Design review of an antibody Fv against a START-like domain

The surface covered by this antibody Fv lay on a START-like domain-containing protein from a Bacteroidota bacterium. It was mostly helical, with strands and loops contributing the rest. The heavy chain faced an area rich in acidic side chains, while the light chain met a mixture of polar and hydrophobic ones. All structures and binding outcomes described here came from computation, not from experiments.

Target sequence: MVERVKLDLEFVIKSSPTILFQYLSTPSGLVEWFCDDVNIKGSKSYIFFWDGEENPAELVKKVNGKLVKFKLLNNPAEEYFQFEVTKDELTGDIGLLITDFVDADEVEDMNMIWESQVSDLRHALGLA

Starting Fv: VH: QVQLKESGPGLVAPSQSLSITCTVSGFSLTSKPVNWVRQPPGKGLEWLGMIGRKGKEKYNSALKSRLSISKDNSKSQVFLKMNSLHTDDTARYYCAREQGSLLDYWGQGTTLTVSS VL: DIQMTQSPASLSASVGETVTITCRASGNIDEYLAWYQQKQGKSPQLLVYYTDELADGVPSRFSGSGSGTQYSLKINSLQPEDFGSYYCQHNLFWPYTFGGGTKLEIK

The two are predicted to dock like this:
């Protein structure tokens, strides 16, 4: 049995926190970096698409301008992925904290995947 | 500086097709989505659809069967096509840049008149 | 699809007055609500986004508020340059529908 581990990744994103949060929390924002497409059923039921595969999810928490948390319904009930807008108190830098749960033997692969997706996010924001 | 400019045929007969080109500068179509919005004379704004930076298309549900949006990233051009025109399609047609689902820069618009 | 109902359709007011324009969504839009200003003969311009955030260069006499399905734009101490048309638009998910508009005229 492969152990499931919590993955926390932090990235500096030189964008306004409001604009960044829209890319983290809206279907139109998410399709520009995170997924190929997304459908919403009601206010909480999401279906994310990667490579033609449906990944049903639930929006379980949203703090406007700060945090959005999703639960993939095919994953264990205690697991989630989460996007959080952060601000460095000393530099004022705006950041993105990503929380995910992955197989312990896939940590390096998932780091690389998140780095690639965040590169897309920076591109969509006009940052690189 | 960001600019968008629409160009189209001006006058078209009913039942024919519309093609409008949006030429953009000051940003890359690989970085920002572009939306289409129209405004009939003396009336309000109507969202028509959009094309994302990666090419994903979304459309106004009532017009979806008649609309097509495409782009050429290398020419910095976005295209709106509409089939089976009616006199009710007479309007000013705008393209607008999208930032985070917000339409932050708009073209001047181009007028389409559908008349016999 | 979410429909936006905007009122009033037209409004007459004098310079210096305060006016409020309202917008109702047919479903919860979670504060993903923008306001656009259109002066006569001009293209629309983004005015307010995410319910209460002012776009760059927008004077502080403009303010937005609301939650759920009910939203408002308030213009304090009207100036001559504020007359024109105002549109709300939700941007929660496609299609991004506009309200019917409010024409603000000088009395």
């Amino acid at each position: 049995m492969v152990e499931r581990v919590k993955l926390d990744l932090e990235f500096v994103i030189k964008s306004s926190p409001t604009i960044l949060f829209q890319y983290l929390s809206t279907p139109s924002g998410l399709v520009e970096w995170f997924c190929d497409d997304v459908n919403i059923k009601g206010s909480k039921s999401y279906i994310f698409f990667w490579d033609g595969e449906e990944n049903p999810a639930e929006l379980v928490k949203k703090v406007n301008g700060k945090l959005v948390k999703f639960k993939l319904l095919n994953n264990p009930a205690e697991e989630y992925f989460q996007f959080e807008v952060t601000k460095d108190e000393l530099t004022g830098d705006i950041g993105l904290l990503i929380t995910d749960f992955v197989d312990a033997d896939e940590v390096e692969d998932m780091n690389m995947i998140w780095e690639s997706q965040v590169s897309d996010l920076r591109h969509a924001l006009g940052l690189a | 500086q960001v600019q968008l400019k629409e160009s189209g045929p001006g006058l078209v007969a009913p039942s024919q097709s519309l093609s409008i080109t949006c030429t953009v500068s000051g940003f890359s179509l690989t970085s920002k989505p572009v939306n289409w919005v129209r405004q009939p004379p003396g009336k309000g704004l109507e969202w028509l659809g959009m094309i994302g930076r990666k090419g994903k298309e979304k459309y106004n549900s009532a017009l979806k069967s008649r609309l097509s949006i495409s782009k050429d990233n290398s020419k910095s051009q976005v295209f709106l096509k509409m089939n089976s025109l009616h006199t009710d399609d007479t309007a000013r047609y705008y393209c607008a840049r999208e930032q985070g689902s917000l339409l932050d820069y708009w073209g001047q618009g181009t007028t389409l008149t559908v008349s016999s | 699809d979410i429909q936006m109902t905007q009122s009033p359709a037209s409004l007459s007011a004098s310079v210096g007055e305060t006016v409020t324009i309202t917008c109702r969504a047919s479903g919860n839009i979670d504060e993903y609500l923008a306001w656009y200003q259109q002066k006569q003969g001009k293209s629309p311009q983004l005015l307010v986004y995410y319910t209460d955030e002012l776009a760059d260069g927008v004077p502080s006499r403009f303010s937005g508020s609301g939650s759920g399905t009910q939203y408002s734009l308030k213009i304090n101490s009207l100036q001559p340059e504020d007359f024109g048309s105002y549109y709300c638009q939700h941007n929660l998910f496609w299609p991004y529908t506009f309200g019917g508009g409010t024409k603000l005229e000088i009395k």

Residues are numbered sequentially along each chain, not by an antibody numbering scheme. In the starting model, heavy-chain CDR-H2 supplied the positive charge: R53 formed salt bridges with target E32 and D120, K54 with target D120, and K56 and K58 with target D37. Light-chain aromatics lay against target T18, T26, P27, S28 and nearby residues. Each mutant was compared with its parent, the best design up to that point.

The first mutant combined heavy-chain S31→T with light-chain E53→I. The serine, in CDR-H1, had only grazed target H123 and A124, and the glutamate, in CDR-L2, had rested against target T18. Were the binder to take on both, the predicted result would be essentially no change in binding. The threonine settled against H123 and the isoleucine kept the contact with T18, suggesting that this contact did not need a charge. Neither mutation was kept.

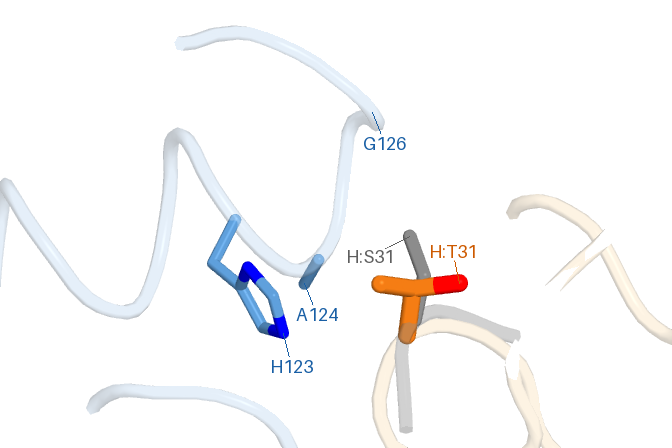
Heavy-chain S31→T, with the old side chain in gray, the new one in orange, and target H123, A124 and G126 in blue. Only one of the repeated predictions is pictured each time, with dashes for its possible hydrogen bonds; the description keeps to bonds found in a majority of the models.

Heavy-chain P33→L and G52→L were made together, in CDR-H1 and CDR-H2. Both original residues had been in marginal contact with target E32. Versus the parent, this mutant was predicted to bind worse, and it was dropped. L33 pressed against target E32 and L52 against target V31. Although heavy-chain K54 gained a salt bridge to target D36, heavy-chain R53 lost its bridge to E32 and its hydrogen bond to the target D120 backbone, and heavy-chain T30 lost its bond to target H123. Heavy-chain E98 also came close to the like-charged E32. The added bulk probably displaced a well-matched polar network.

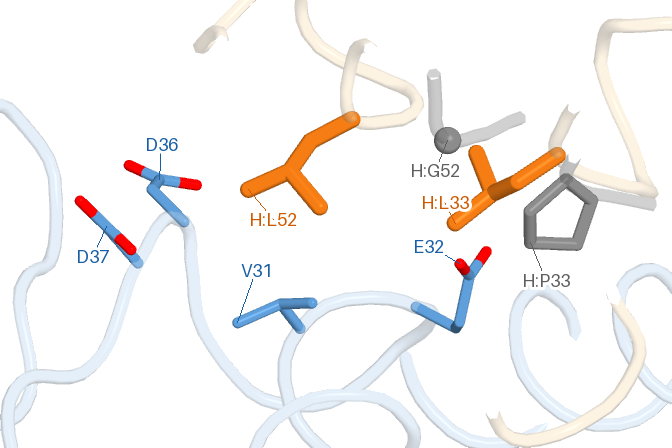
Heavy-chain G52→L and P33→L beside target V31, E32, D36 and D37.

Light-chain D30→N was paired with light-chain Y50→W. The aspartate, in CDR-L1, had brushed target K62, while the tyrosine, in CDR-L2, had lain against target N64 and hydrogen-bonded to it. Bearing these mutations, the binder was expected to hold the target with about the same strength. N30 made a backbone hydrogen bond to K62, and the larger ring of W50 reached target F21 as well as N64. The tyrosine's hydrogen bond was gone, however, and others rearranged around target Y23, S25 and S28. Gains and losses appeared to cancel, and the parent stood.

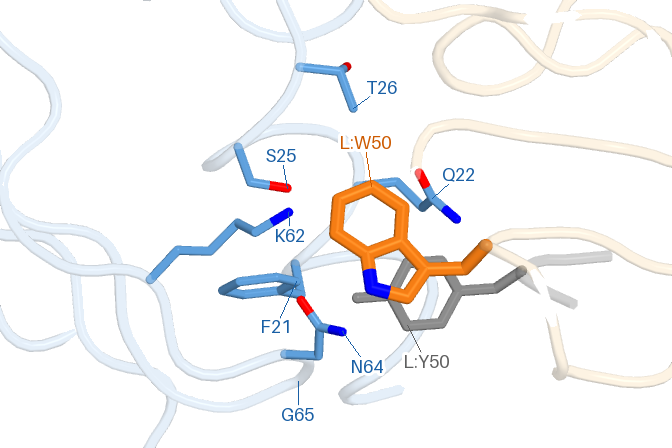
Light-chain Y50→W among target residues including F21, Q22, N64 and G65.

Heavy-chain S31→Y put an aromatic ring where the serine had skimmed target H123 and A124. With this mutation, the computed result was no appreciable change in binding. The tyrosine lay against H123, while light-chain Y32 traded its contacts with target K62 for packing against target Q22. The extra surface seemed to bring no net benefit, and the serine stayed.

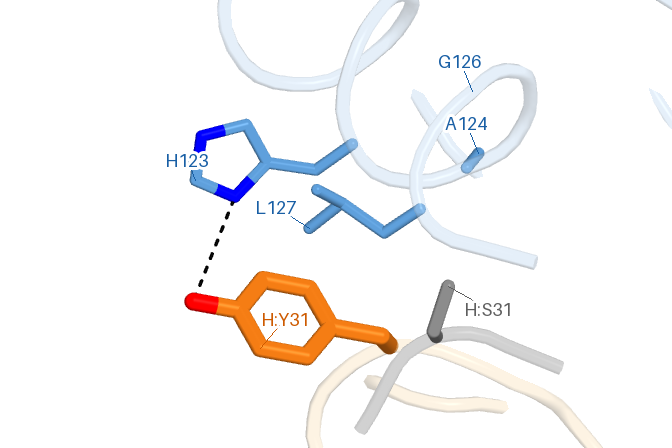
Heavy-chain S31→Y near target H123, A124, G126 and L127.

Light-chain L92→T changed a CDR-L3 residue that had scarcely reached target T26 and P27. Versus the parent, the mutant bound about equally well in the model. The threonine was just as peripheral, which probably explained the indifference. Nearby, light-chain Y32 gained contact with target Q22 and light-chain Y50 lost its hydrogen bond to target N64. The mutation was not kept.

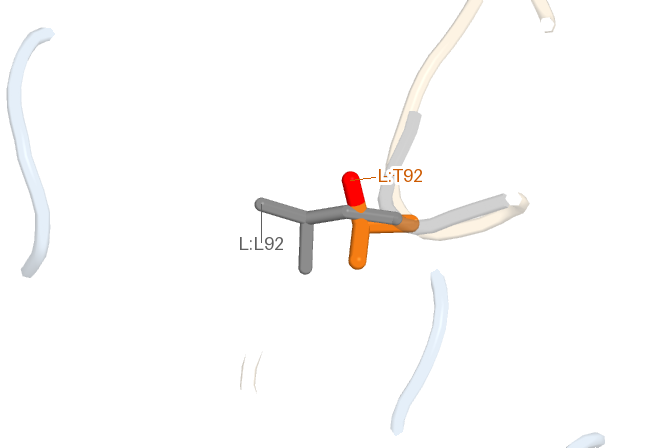
Light-chain L92→T, with no target residue close enough to be drawn.

Light-chain F93→D replaced a CDR-L3 ring that had rested on target P27 and I40. Bearing the aspartate, the binder was predicted to bind more strongly, and this mutant became the parent. D93 still touched P27, but the contact with I40 was absent, as was the hydrogen bond from light-chain Y50 to target N64. These contacts did not explain the gain, though the ring was evidently dispensable.

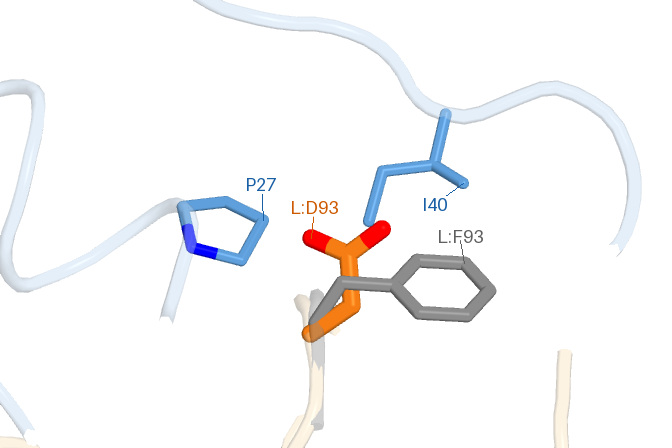
Light-chain F93→D beside target P27 and I40.

Light-chain Y96→P, also in CDR-L3, removed a tyrosine that had hydrogen-bonded to target S28. When the binder took on this mutation, the predicted result was an improvement in binding, and it was carried forward with D93. The proline made no stable contact with the target. Because proline restricts the backbone and is much smaller than tyrosine, it may have shaped the loop or made room for its neighbours, but the contacts alone offered no explanation.

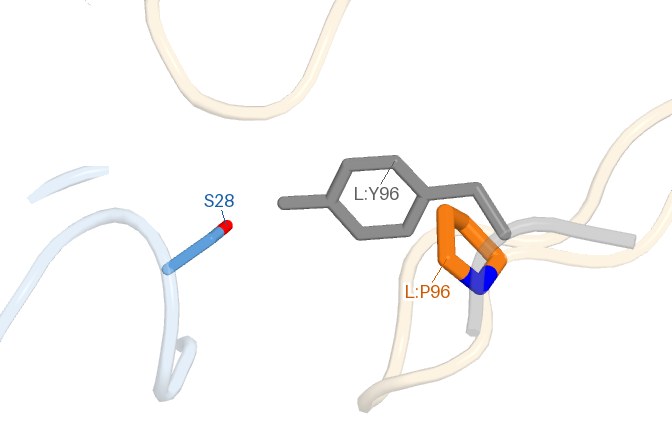
Light-chain Y96→P near target S28.

Light-chain E53→M exchanged a glutamate that, in this parent, both touched target T18 and hydrogen-bonded to it. Versus the parent, the mutant was computed to bind about as well. The methionine only grazed T18, so the lost interactions were probably worth little, in keeping with the earlier tolerance of isoleucine. The glutamate was retained.

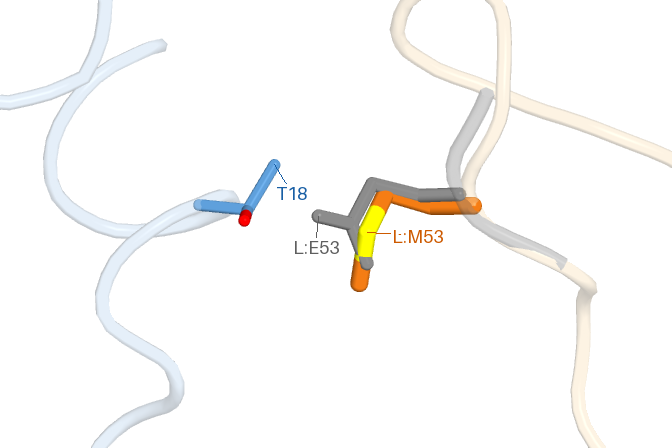
Light-chain E53→M next to target T18.

Heavy-chain S31→V altered a serine that by now sat against target H123. Bearing the valine, the binder held the target with practically unchanged predicted strength. The valine made the same contact, which suggested that a hydrophobic side chain had no advantage over a hydroxyl here. The parent stood.

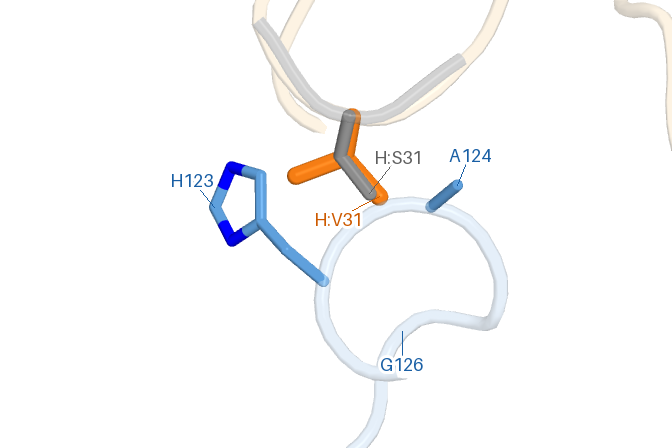
Heavy-chain S31→V near target H123, A124 and G126.

Heavy-chain S31→Y was then made in the parent carrying both CDR-L3 mutations, where the serine lay against target H123. Were the binder to adopt it, the expected result would be no real change in binding. The ring reached both H123 and target G126, and heavy-chain R53 shifted its packing from target E32 to H123. Covering more of this helix end apparently added little, and the mutation was set aside.

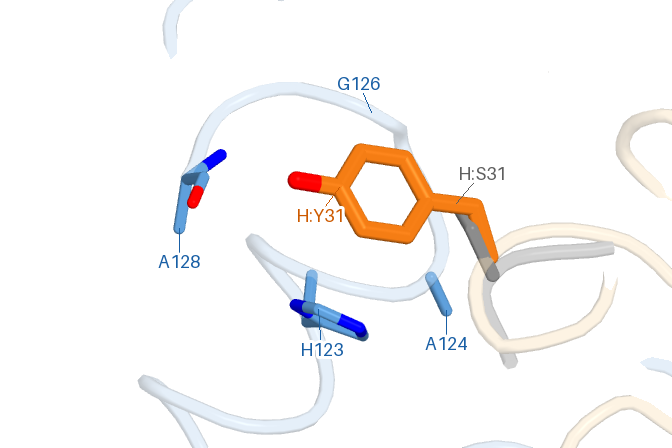
Heavy-chain S31→Y with target H123, A124, G126 and A128.

Heavy-chain S31→H came together with light-chain W94→V. The serine had touched target H123, and the tryptophan, in CDR-L3, had spread across target P27, S28 and V31. Versus the parent, the mutant was predicted to bind far worse, and it was discarded. The valine had no lasting contact with the target, and the histidine only brushed H123 and A124. Heavy-chain T30 and K32 also lost hydrogen bonds to target H123 and L125, respectively. Since position 31 had tolerated other side chains, losing the broad indole ring was the likelier cause, but neither mutation was tested alone, and the histidine could have disturbed CDR-H1.

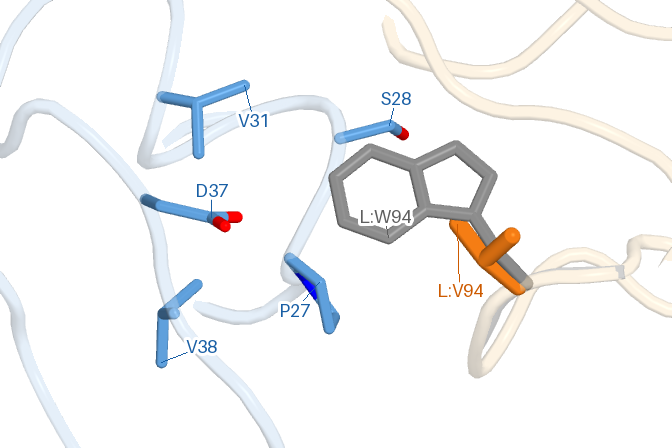
Light-chain W94→V facing target P27, S28, V31, D37 and V38.

Heavy-chain E98→S and G100→A both fell in CDR-H3. The glutamate had just reached target S28, and the glycine backbone had hydrogen-bonded to target Y23. Bearing the pair, the binder was modelled as binding more strongly, and it became the parent. S98 made no steady contact, whereas A100 lay against target Q22 and formed a backbone hydrogen bond to S28. Heavy-chain Q99 moved from target I19 to Y23, heavy-chain T30 gained a hydrogen bond to target H123, and light-chain Y50 reached target F21. Against this, heavy-chain R53 lost its salt bridge to target E32, and heavy-chain S101 its bond to target T26. The added methyl may have improved the loop's fit, and removing a negative charge near an acidic surface may also have helped. The two effects could not be separated.

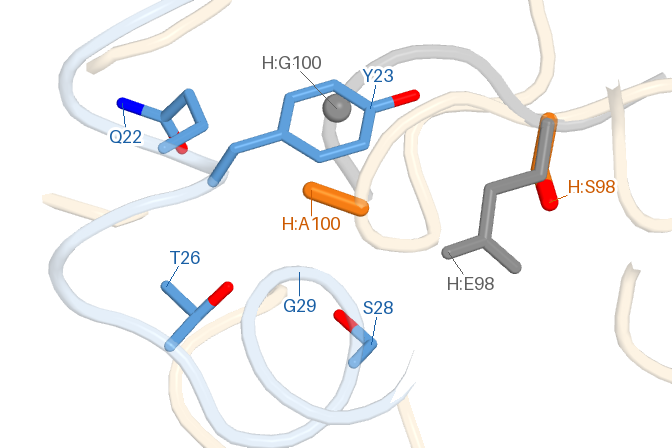
Heavy-chain G100→A and E98→S beside target Q22, Y23, T26, S28 and G29.

Light-chain Y50→S shortened a residue that now covered target T18, F21, Q22 and G65 and hydrogen-bonded to the G65 backbone. With this mutation, the predicted result was little or no change in binding. The serine hydrogen-bonded to Q22, and light-chain D30 and E31 gained hydrogen bonds to target N64. These polar contacts plausibly made up for the missing ring. The parent kept its tyrosine.

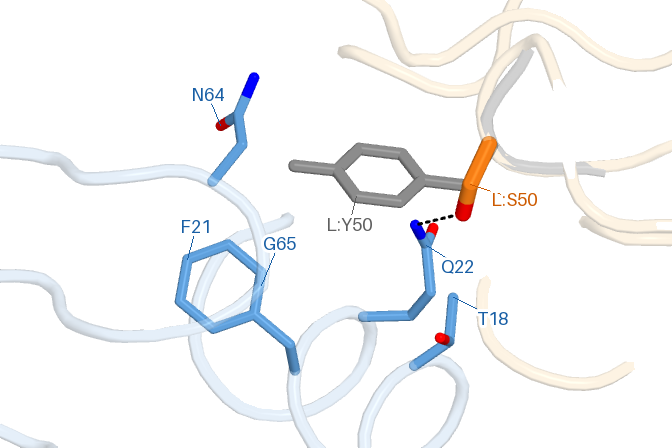
Light-chain Y50→S among target T18, F21, Q22, N64 and G65.

Heavy-chain S31→G removed a side chain that, in this parent, hydrogen-bonded to the backbone of target H123. Versus the parent, the mutant was expected to bind about equally well. The glycine only skimmed target H123 and A124, and hydrogen bonds from heavy-chain T30 to H123 and from heavy-chain K32 to target L125 disappeared. Those bonds seemed to contribute little, perhaps because water could replace them. The mutation was not carried forward.

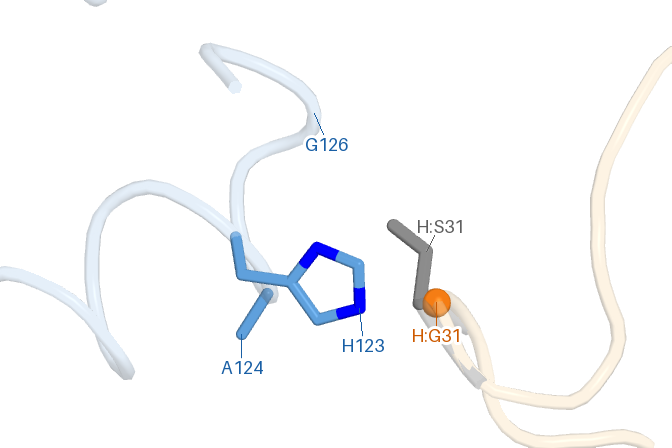
Heavy-chain S31→G near target H123, A124 and G126.

Light-chain L92→Q replaced a leucine in faint contact with target T26, P27 and I40. Bearing the glutamine, the binder had much the same computed affinity. The new side chain stayed equally loose against the same residues. As with threonine, the position appeared too remote to matter, and the leucine remained.

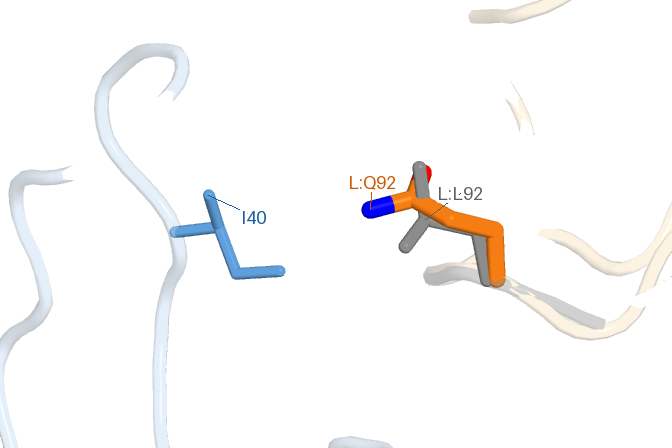
Light-chain L92→Q near target I40.

Heavy-chain P33→L was made alone, at a proline that now rested against target E32. Were the binder to take it on, the predicted result would be a large loss of binding. The leucine still touched E32, but heavy-chain T30 and S31 lost their hydrogen bonds to target H123. New contacts from heavy-chain K58 to target N39 and from heavy-chain A100 to target Y23 did not compensate. Both mutants containing L33 lost the T30 backbone bond, suggesting that the compact, rigid proline held CDR-H1 in position. The proline was kept.

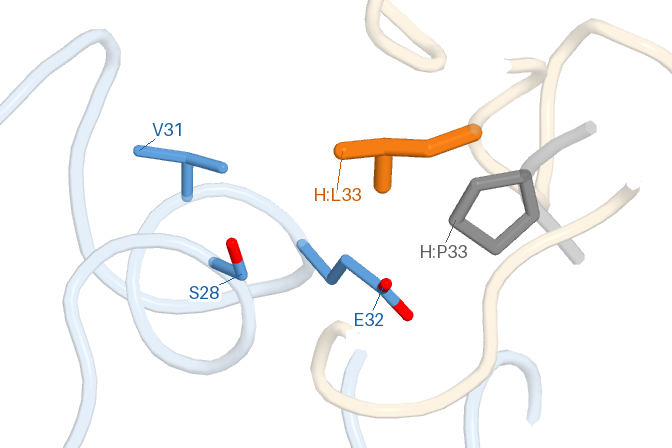
Heavy-chain P33→L beside target S28, V31 and E32.

The best design overall carried light-chain F93→D and Y96→P with heavy-chain E98→S and G100→A. It was predicted to bind far better than the starting Fv, and its interface was modelled with confidence.

Final Fv: VH: QVQLKESGPGLVAPSQSLSITCTVSGFSLTSKPVNWVRQPPGKGLEWLGMIGRKGKEKYNSALKSRLSISKDNSKSQVFLKMNSLHTDDTARYYCARSQASLLDYWGQGTTLTVSS VL: DIQMTQSPASLSASVGETVTITCRASGNIDEYLAWYQQKQGKSPQLLVYYTDELADGVPSRFSGSGSGTQYSLKINSLQPEDFGSYYCQHNLDWPPTFGGGTKLEIK

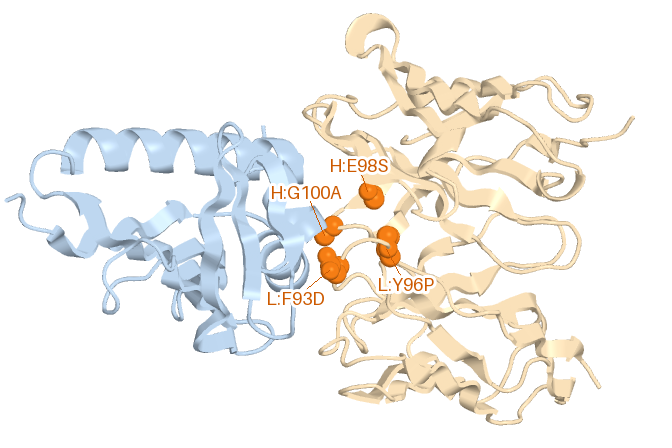
The whole final complex, with the target in pale blue, the binder in pale orange, and the side chains that differ from the start as orange spheres.

Taken together, the predictions favored a binder that met target D37 and D120 with basic side chains at heavy-chain 53, 54, 56 and 58, although these were never mutated and their importance was inferred from contacts. They favored proline at heavy-chain 33, with the neighbouring backbone bonded to target H123, and probably a broad aromatic at light-chain 94 over target S28. Around the target's Q22 to S28 stretch, they preferred serine and alanine as a pair at heavy-chain 98 and 100, and aspartate and proline over the original aromatics at light-chain 93 and 96. Heavy-chain 31 and light-chain 50, 53 and 92 accepted varied side chains without a predicted gain. The changes to avoid were leucine at heavy-chain 33, alone or with leucine at heavy-chain 52, and shrinking light-chain W94, at least alongside histidine at heavy-chain 31.